# Mutating a minibinder against DivIVA

The target is the cell division septum initiation protein DivIVA from Sphaerisporangium.

Target sequence: MTRADHRQDVKDALWEVQALKRELAEVRREVGQLRKRVESAAAAPVKATDPALGAKVAETHRLASETASAVDHLLQADVLLWQAVEEIREGDRPAADGPAPRGDA

Starting binder: SWRREVDEEAAERKFRDFRPGGGDGPGDFLTELKRMLFKMERLFQKRQRVLRRVSPSRGPPKLVRAARTNRRVAEFFSALMELIEA

Backbone model:
């Protein structure tokens, strides 16, 4: 593997992590909305008259809550991944900051 | 432990009994949850690929922390996916 291949892999990884972050944030919103809908369904008095239905709603709420926790952990891991990849890219960057003039007159 | 064993047969029956009906019934919630879990597993697999591509043999400390957090989530998803797909 050449140094040019490695730097291209790091640039590709930054692009991918940004896309993952956007997709994961969307999933986080969807899970949050689902939790609110399940909580409303679990609070409905009609569900209390059918214990089997009430148990199914409660289990769905538990699974949705566990999924929300997992999404939060993934989002935090995505932030850490982005920072780690950015650190690798900064270490690979040439020392000169800003546009380097060409060596010709 | 949050990933302790779940009765796979009972859990499979619960998910199959929840049919999508095009509303806010329990079947619709589980259908949406399955879609979200599938998408999250795809995102986790993509993240693992990024980790392996940019990780030299000793990776920076933040990359190690990100990998540990992903492993905890991977264990959680494996338990949920076994519950749904077994």

All structures and binding outcomes described here are computed predictions, not measurements.

## p.Arg53Gln/p.Phe77Tyr

The predicted binding verdict on this pair is much worse than the starting design, which remains the current lead. Binder Arg53, in helix 2, lies against target Asp9 and forms a salt bridge with target Glu16. Binder Phe77, in helix 3, rests on target Ala70 and Leu74. Glutamine removes a charge beside acidic residues, and tyrosine brings a hydroxyl to a nonpolar patch. Either could hurt, but the variant has no reliable pose to inspect.

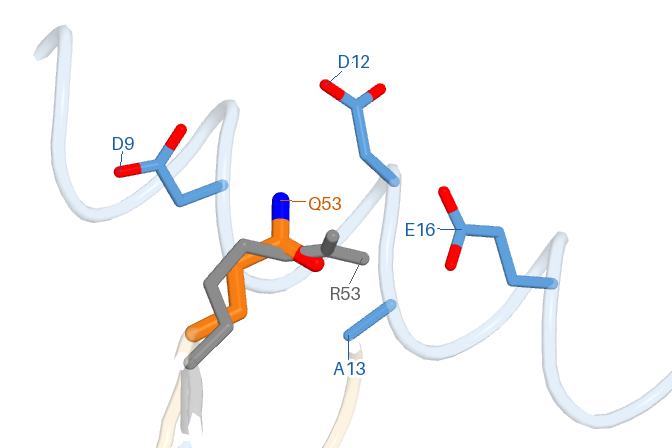
Binder p.Arg53Gln near target Asp9, Asp12, Ala13 and Glu16, with the old side chain gray, the new one orange and target residues blue. Only one of the repeated predictions is pictured each time, with dashes for its possible hydrogen bonds; the text goes by what most predictions agree on, which may be fewer bonds.

## p.Arg49Tyr/p.Arg53Ala/p.Lys62Asp/p.Asn70Ile

Against the current lead, this variant is at a large predicted disadvantage and is dropped. In the lead, binder Arg49 and Arg53 pair with target Glu16, and binder Lys62 with target Glu87, while binder Asn70 only grazes the target. No trustworthy complex emerges. Stripping positive charges and placing aspartate near a glutamate plausibly spoils the electrostatic match.

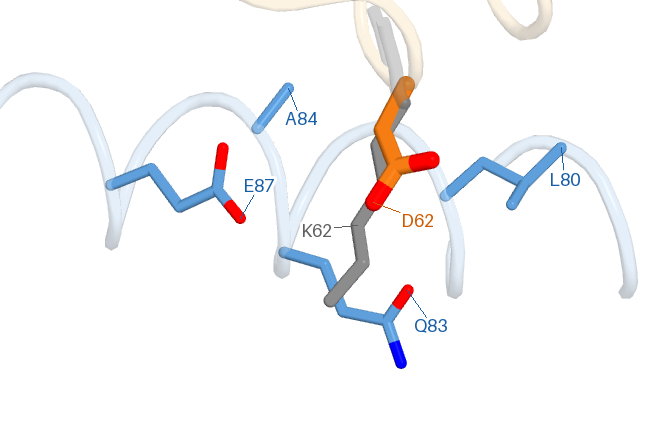
Binder p.Lys62Asp beside target Leu80, Gln83, Ala84 and Glu87.

## p.Lys46Arg/p.Val54Gln/p.Ser57Ile/p.Lys62Arg

Once these mutations are adopted, the binder is predicted to hold the target more tightly, and the variant becomes the current lead. Binder Arg46 keeps lysine's salt bridge to target Glu23 and also reaches target Glu16, which binder Arg53 releases. Arginine's broad charged tip suits such bridging. Binder Gln54 meets target Ala13, where valine met target Ile88, and binder Ile57 gains a contact with target His6. Binder Arg62 preserves the pairing with target Glu87. No single mutation can take the credit.

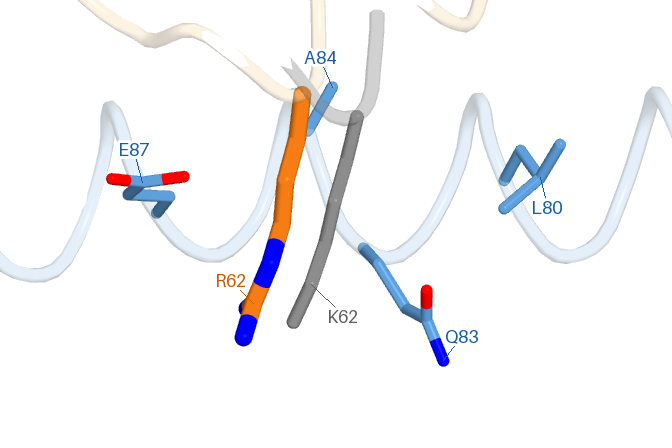
Binder p.Lys62Arg with target Leu80, Gln83, Ala84 and Glu87.

## p.Arg35Ala/p.Phe44Gln/p.Leu63Ala/p.Leu83Ile

Basically, this set pushes predicted binding downward, so the lead stands. Binder Ala35 gives up a salt bridge to target Glu30, binder Gln44 only brushes the target Leu74 that phenylalanine covered, and binder Ala63 no longer reaches target Ala84. Binder Ile83 does settle against target Leu63, apparently too little compensation.

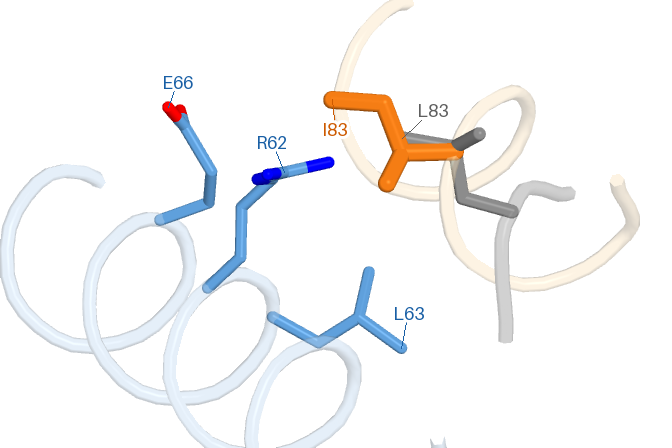
Binder p.Leu83Ile near target Arg62, Leu63 and Glu66.

## p.Ala10Ile/p.Leu43Val/p.Leu83Ala

It would seem that these mutations leave predicted affinity far lower, and none is kept. Binder position 10, in helix 1, stays off the target, and position 83 remains marginal. The shorter binder Val43 keeps target Leu24 but trades target Glu23 for Leu20. Elsewhere, binder Arg35, Leu37 and Val50 lose contacts, hinting at altered seating of helix 2, though the local changes hardly explain so large a drop.

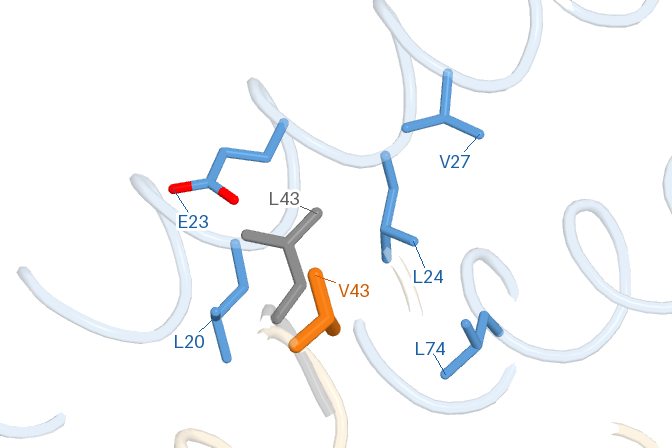
Binder p.Leu43Val among target Leu20, Glu23, Leu24, Val27 and Leu74.

## p.Met40Leu/p.Arg46Tyr/p.Leu83Trp

This combination is a heavy loss for predicted binding and is set aside. In the lead, binder Met40 sits among target Val27, Ala70 and Val71, and binder Arg46 bridges target Glu16 and Glu23. Tyrosine cannot form those salt bridges, and tryptophan adds bulk at the lightly engaged binder position 83. Without a dependable pose, the blame cannot be divided.

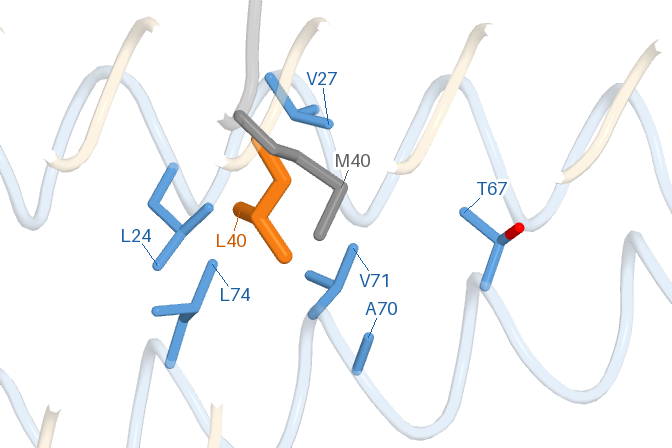
Binder p.Met40Leu, with the variant laid onto the earlier design's pose, near target Leu24, Val27, Thr67, Ala70, Val71 and Leu74.

## p.Asp7Ile/p.Lys14Ile/p.Leu33Ile

The modelled verdict here is sharply worsened binding, with no credible pose and no change of lead. Binder Asp7 and Lys14 have no lasting target contacts, whereas binder Leu33 nestles among target Leu34, Leu63, Ala64 and Thr67. Isoleucine branches closer to the backbone and may fit that site poorly. Replacing charged residues with greasy ones could also disturb the binder's own fold.

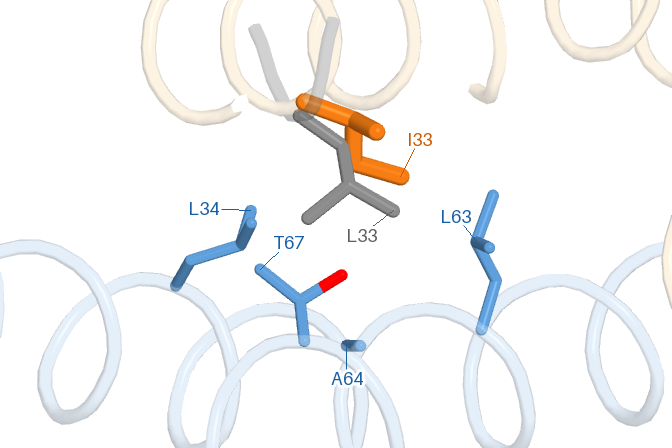
Binder p.Leu33Ile among target Leu34, Leu63, Ala64 and Thr67.

## p.Asp7His/p.Glu12Gln/p.Leu63Asn

Between this variant and the current lead, the predicted advantage goes to the lead by a wide margin. Binder positions 7 and 12 stay clear of the target. In helix 3, binder Asn63 scarcely meets target Ala84, where leucine made firm contact, and neighbouring binder Arg62 also slips off that alanine. A small polar side chain is probably a poor cover for this nonpolar surface.

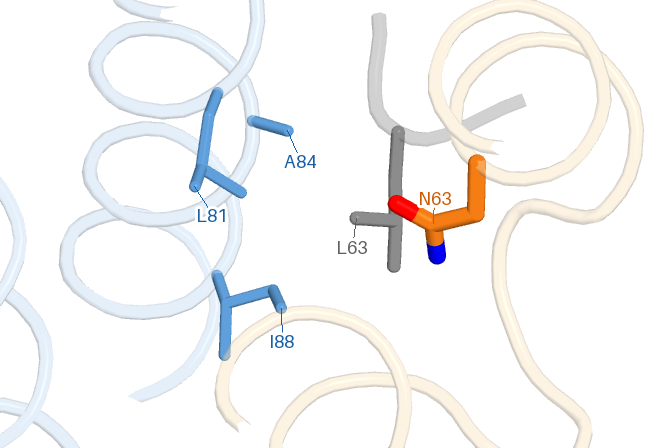
Binder p.Leu63Asn near target Leu81, Ala84 and Ile88.

## p.Glu8Asp/p.Leu33Glu/p.Arg53Gln/p.Leu63Val

With these mutations in place, the binder is expected to bind far more loosely, and the lead is retained. There is no convincing pose, so explanations rest on the lead. Binder Glu8 is off the interface, but glutamate at binder position 33 would put a charge among target Leu34, Leu63 and Ala64. Binder Gln53 forfeits arginine's salt bridge, now with target Asp9, and binder Val63 offers less reach toward target Ala84.

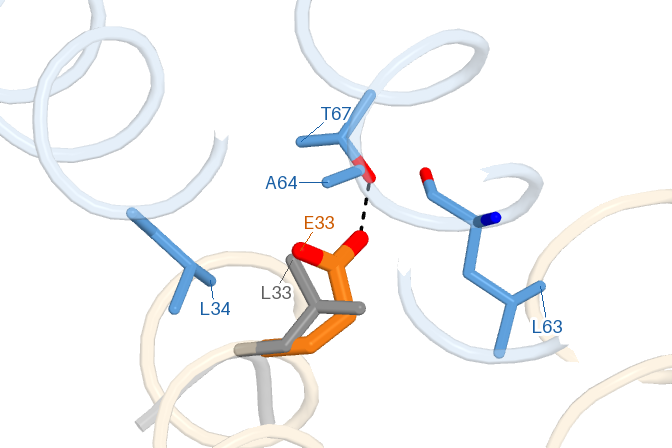
Binder p.Leu33Glu beside target Leu34, Leu63, Ala64 and Thr67.

## p.Asp7Glu/p.Pro26Ile/p.Ile57Val

In essence, these mutations move predicted binding nowhere, and the lead stays. Binder position 7 remains unengaged. Binder Ile26 keeps proline's contacts with target Lys56 and Val57 but loses target Leu53, while binder Val57 falls short of target His6. Salt bridges to target Arg37 disappear as nonpolar contacts appear elsewhere, perhaps balancing out.

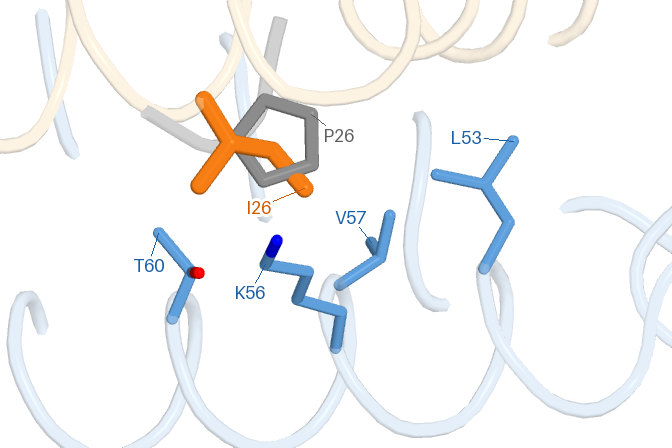
Binder p.Pro26Ile near target Leu53, Lys56, Val57 and Thr60.

## p.Leu33Trp/p.Arg62His/p.Val73Tyr

These mutations appear to leave computed affinity much lower, and they are discarded. The variant cannot be placed with confidence. Large aromatic rings may crowd the site of binder Leu33, around target Leu34 and Thr67, and that of binder Val73, against target His73 and Leu74. Histidine, mostly uncharged, is also a weak substitute for binder Arg62 opposite target Glu87.

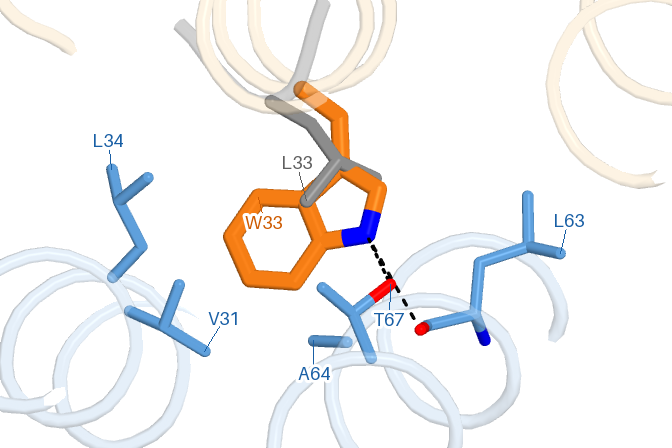
Binder p.Leu33Trp among target Val31, Leu34, Leu63, Ala64 and Thr67.

## p.Ala11Phe/p.Phe29Leu/p.Leu51Arg/p.Val73Pro

This set is a major predicted loss, yielding no reliable complex, so the lead holds. Binder Phe29 spreads across target Leu34, Arg37, Val38, Ala41 and Thr60, an area leucine may cover less well. Proline at binder position 73 is likely to distort helix 3, since it cannot donate a backbone hydrogen bond. Binder Arg51 would bring charge near target Leu81, while binder Ala11 has no steady contact to lose.

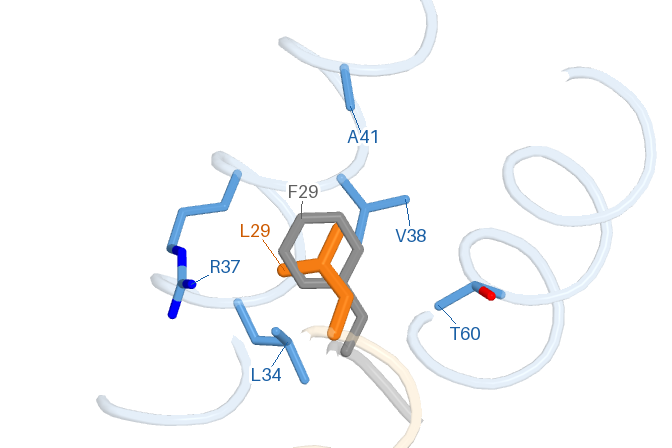
Binder p.Phe29Leu with target Leu34, Arg37, Val38, Ala41 and Thr60.

## p.Lys14Arg/p.Ile57Phe

The verdict on this pair is steady predicted binding, and the lead is unchanged. Binder position 14 is away from the target before and after. Binder Phe57 loses isoleucine's contact with target His6, as valine did. Both variants tie with the lead, suggesting that this contact contributes little.

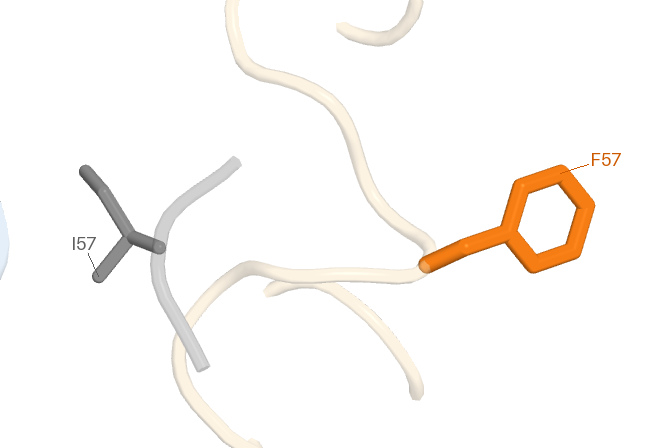
Binder p.Ile57Phe, with the old binder laid onto the new pose and no target residue close enough to draw.

## p.Arg47Gln/p.Pro60Ser/p.Leu63Phe

Compared with the current lead, this variant has the predicted advantage and takes its place. Binder Gln47 exchanges arginine's salt bridge to target Asp78 for a hydrogen bond. Its backbone hydrogen bond shifts from target Ala77 to Leu74, and it touches target Leu20. A neutral amide may suit this largely nonpolar neighbourhood. Binder Phe63 reaches target Leu81, where leucine met Ala84, while binder Ser60 mostly withdraws from target Glu87 and Ile88. The gain belongs to the set as a whole.

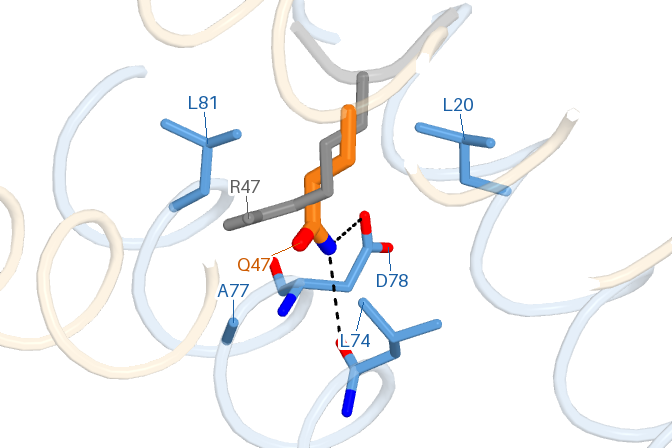
Binder p.Arg47Gln among target Leu20, Leu74, Ala77, Asp78 and Leu81.

## p.Gly27Ser/p.Phe29Asp/p.Leu43Ile

Once these mutations are made, the modelled binder holds the target more loosely, so they are not carried forward. Binder Asp29 gains a salt bridge to target Arg37, but binder Glu32 loses its own. Aspartate also gives up target Ala41 and sets a charge against target Leu34 and Val38, probably a poor exchange for an aromatic ring. Binder Ser27 just skims target Lys56, and binder Ile43 keeps leucine's partners.

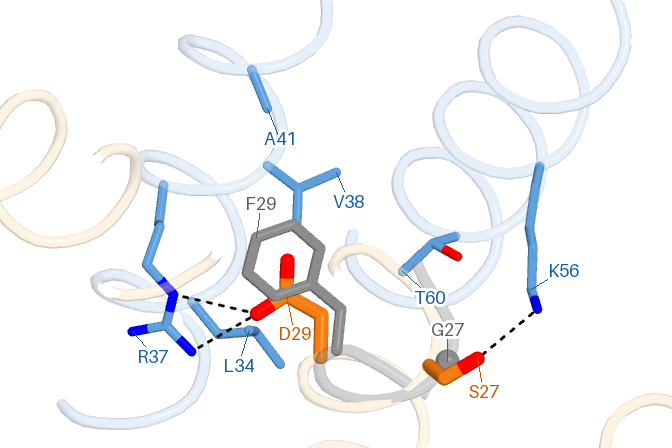
Binder p.Phe29Asp/p.Gly27Ser near target Leu34, Arg37, Val38, Ala41, Lys56 and Thr60.

## p.Leu33Glu/p.Lys39Asn

Put simply, this pair pushes predicted binding down, and the lead remains. Binder Glu33 hydrogen-bonds to target Thr67 but loses target Ala64 and still lies against target Leu34 and Leu63. That bond may not repay the cost of shielding a charge from water. Binder Asn39 also loses lysine's contact with target Val27, so the mutations may share responsibility.

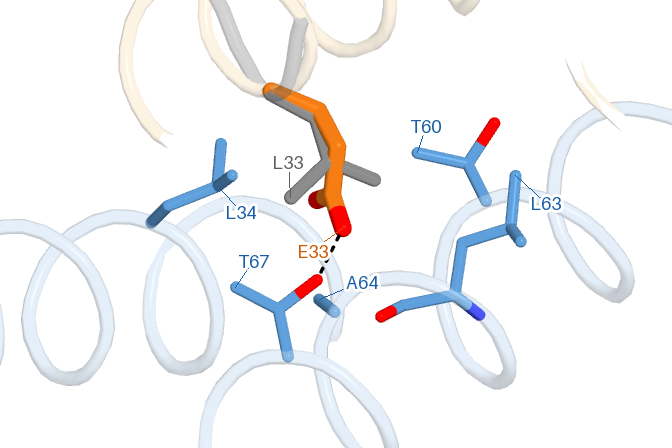
Binder p.Leu33Glu with target Leu34, Thr60, Leu63, Ala64 and Thr67.

## p.Met40Leu/p.Asn70Leu

It would seem that this pair leaves predicted affinity higher, making it the current lead. Binder Leu40 keeps target Val71 and gains Leu74, giving up methionine's contacts with target Val27, Thr67 and Ala70. Binder Leu70 rests on target Ala77, which asparagine only brushed, and binder Phe63 now reaches target Val85. Leucine's helical preference and nonpolar surface may both help. The earlier loss involving p.Met40Leu therefore probably reflects its companion mutations or that earlier background.

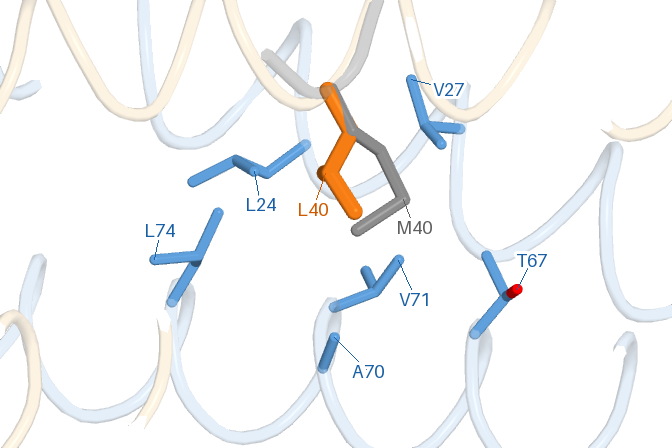
Binder p.Met40Leu among target Leu24, Val27, Thr67, Ala70, Val71 and Leu74.

## p.Leu43Ile/p.Thr69Ile

This pair is binding-neutral in the prediction and does not displace the lead. Binder Ile43 again keeps target Leu20, Glu23 and Leu24. Binder Ile69 adds target Gln76 to threonine's contacts with His73 and Ala77, without evident benefit. The tolerance of Ile43 here points toward p.Phe29Asp as the likelier cause of the loss when those mutations appeared together.

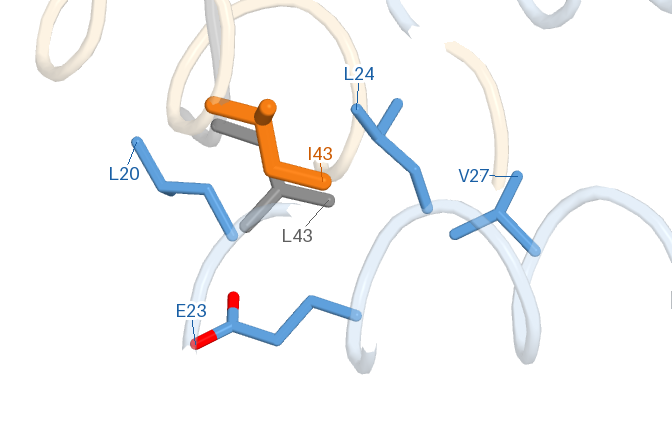
Binder p.Leu43Ile with target Leu20, Glu23, Leu24 and Val27.

## p.Arg19Lys/p.Ile57Ala/p.Ala66Gln/p.Leu70Phe

The computed verdict on this set is much worse binding, and the lead stands. Binder position 19, in a loop, stays off the target. Binder Ala57 loses target Ile88 and nearly loses His6. Binder Gln66 trades target Leu81 for Ala84, and binder Phe70 retains target Ala77. Because binder Gln47 also loses target Leu74 and Leu81, the bulkier residues in helix 3 may be prying the surfaces apart.

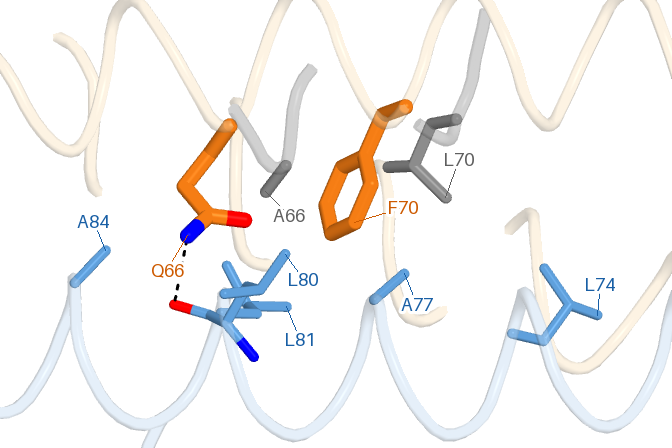
Binder p.Ala66Gln/p.Leu70Phe near target Leu74, Ala77, Leu80, Leu81 and Ala84.

## The resulting design

The best design overall is the p.Met40Leu/p.Asn70Leu variant, which also carries p.Lys46Arg/p.Val54Gln/p.Ser57Ile/p.Lys62Arg and p.Arg47Gln/p.Pro60Ser/p.Leu63Phe. It is predicted to bind far better than the starting design, with a confidently modelled interface.

Final binder: SWRREVDEEAAERKFRDFRPGGGDGPGDFLTELKRMLFKLERLFQRQQRVLRRQSPIRGSPRFVRAARTLRRVAEFFSALMELIEA

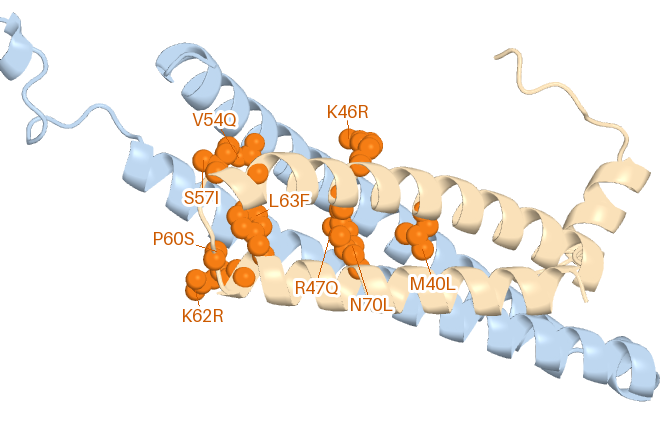
The whole final complex, with the target pale blue, the binder pale orange and side chains that differ from the start shown as orange spheres.

## What the target wants from a binder

The predictions favor a long nonpolar face on binder helices 2 and 3, although every variant combines mutations, so individual preferences are inferences. In helix 2, they favor aromatic Phe29 over target Leu34 and Val38, Leu33 against target Leu63 and Ala64, and Leu40 against target Val71 and Leu74. Binder position 43 accepts leucine or isoleucine beside target Leu20 and Leu24. In helix 3, they favor a large nonpolar Phe63 over target Leu81 to Ile88, a small Ala66, Leu70 on target Ala77 and a compact Val73.

Around this face, the predictions favor positive charges opposite the target's acids: binder Arg46 with Glu16 and Glu23, Arg53 with Asp9, and Arg62 with Glu87. Near target Asp78, a neutral hydrogen-bonding glutamine serves at binder position 47. Binder position 57 tolerates some variety.

The changes to avoid are those that accompany predicted losses: acids at binder positions 29 and 33, reshaping Leu33, shrinking position 63, adding bulk at 66, placing proline or tyrosine at 73, and removing the positive charge at 46, 53 or 62.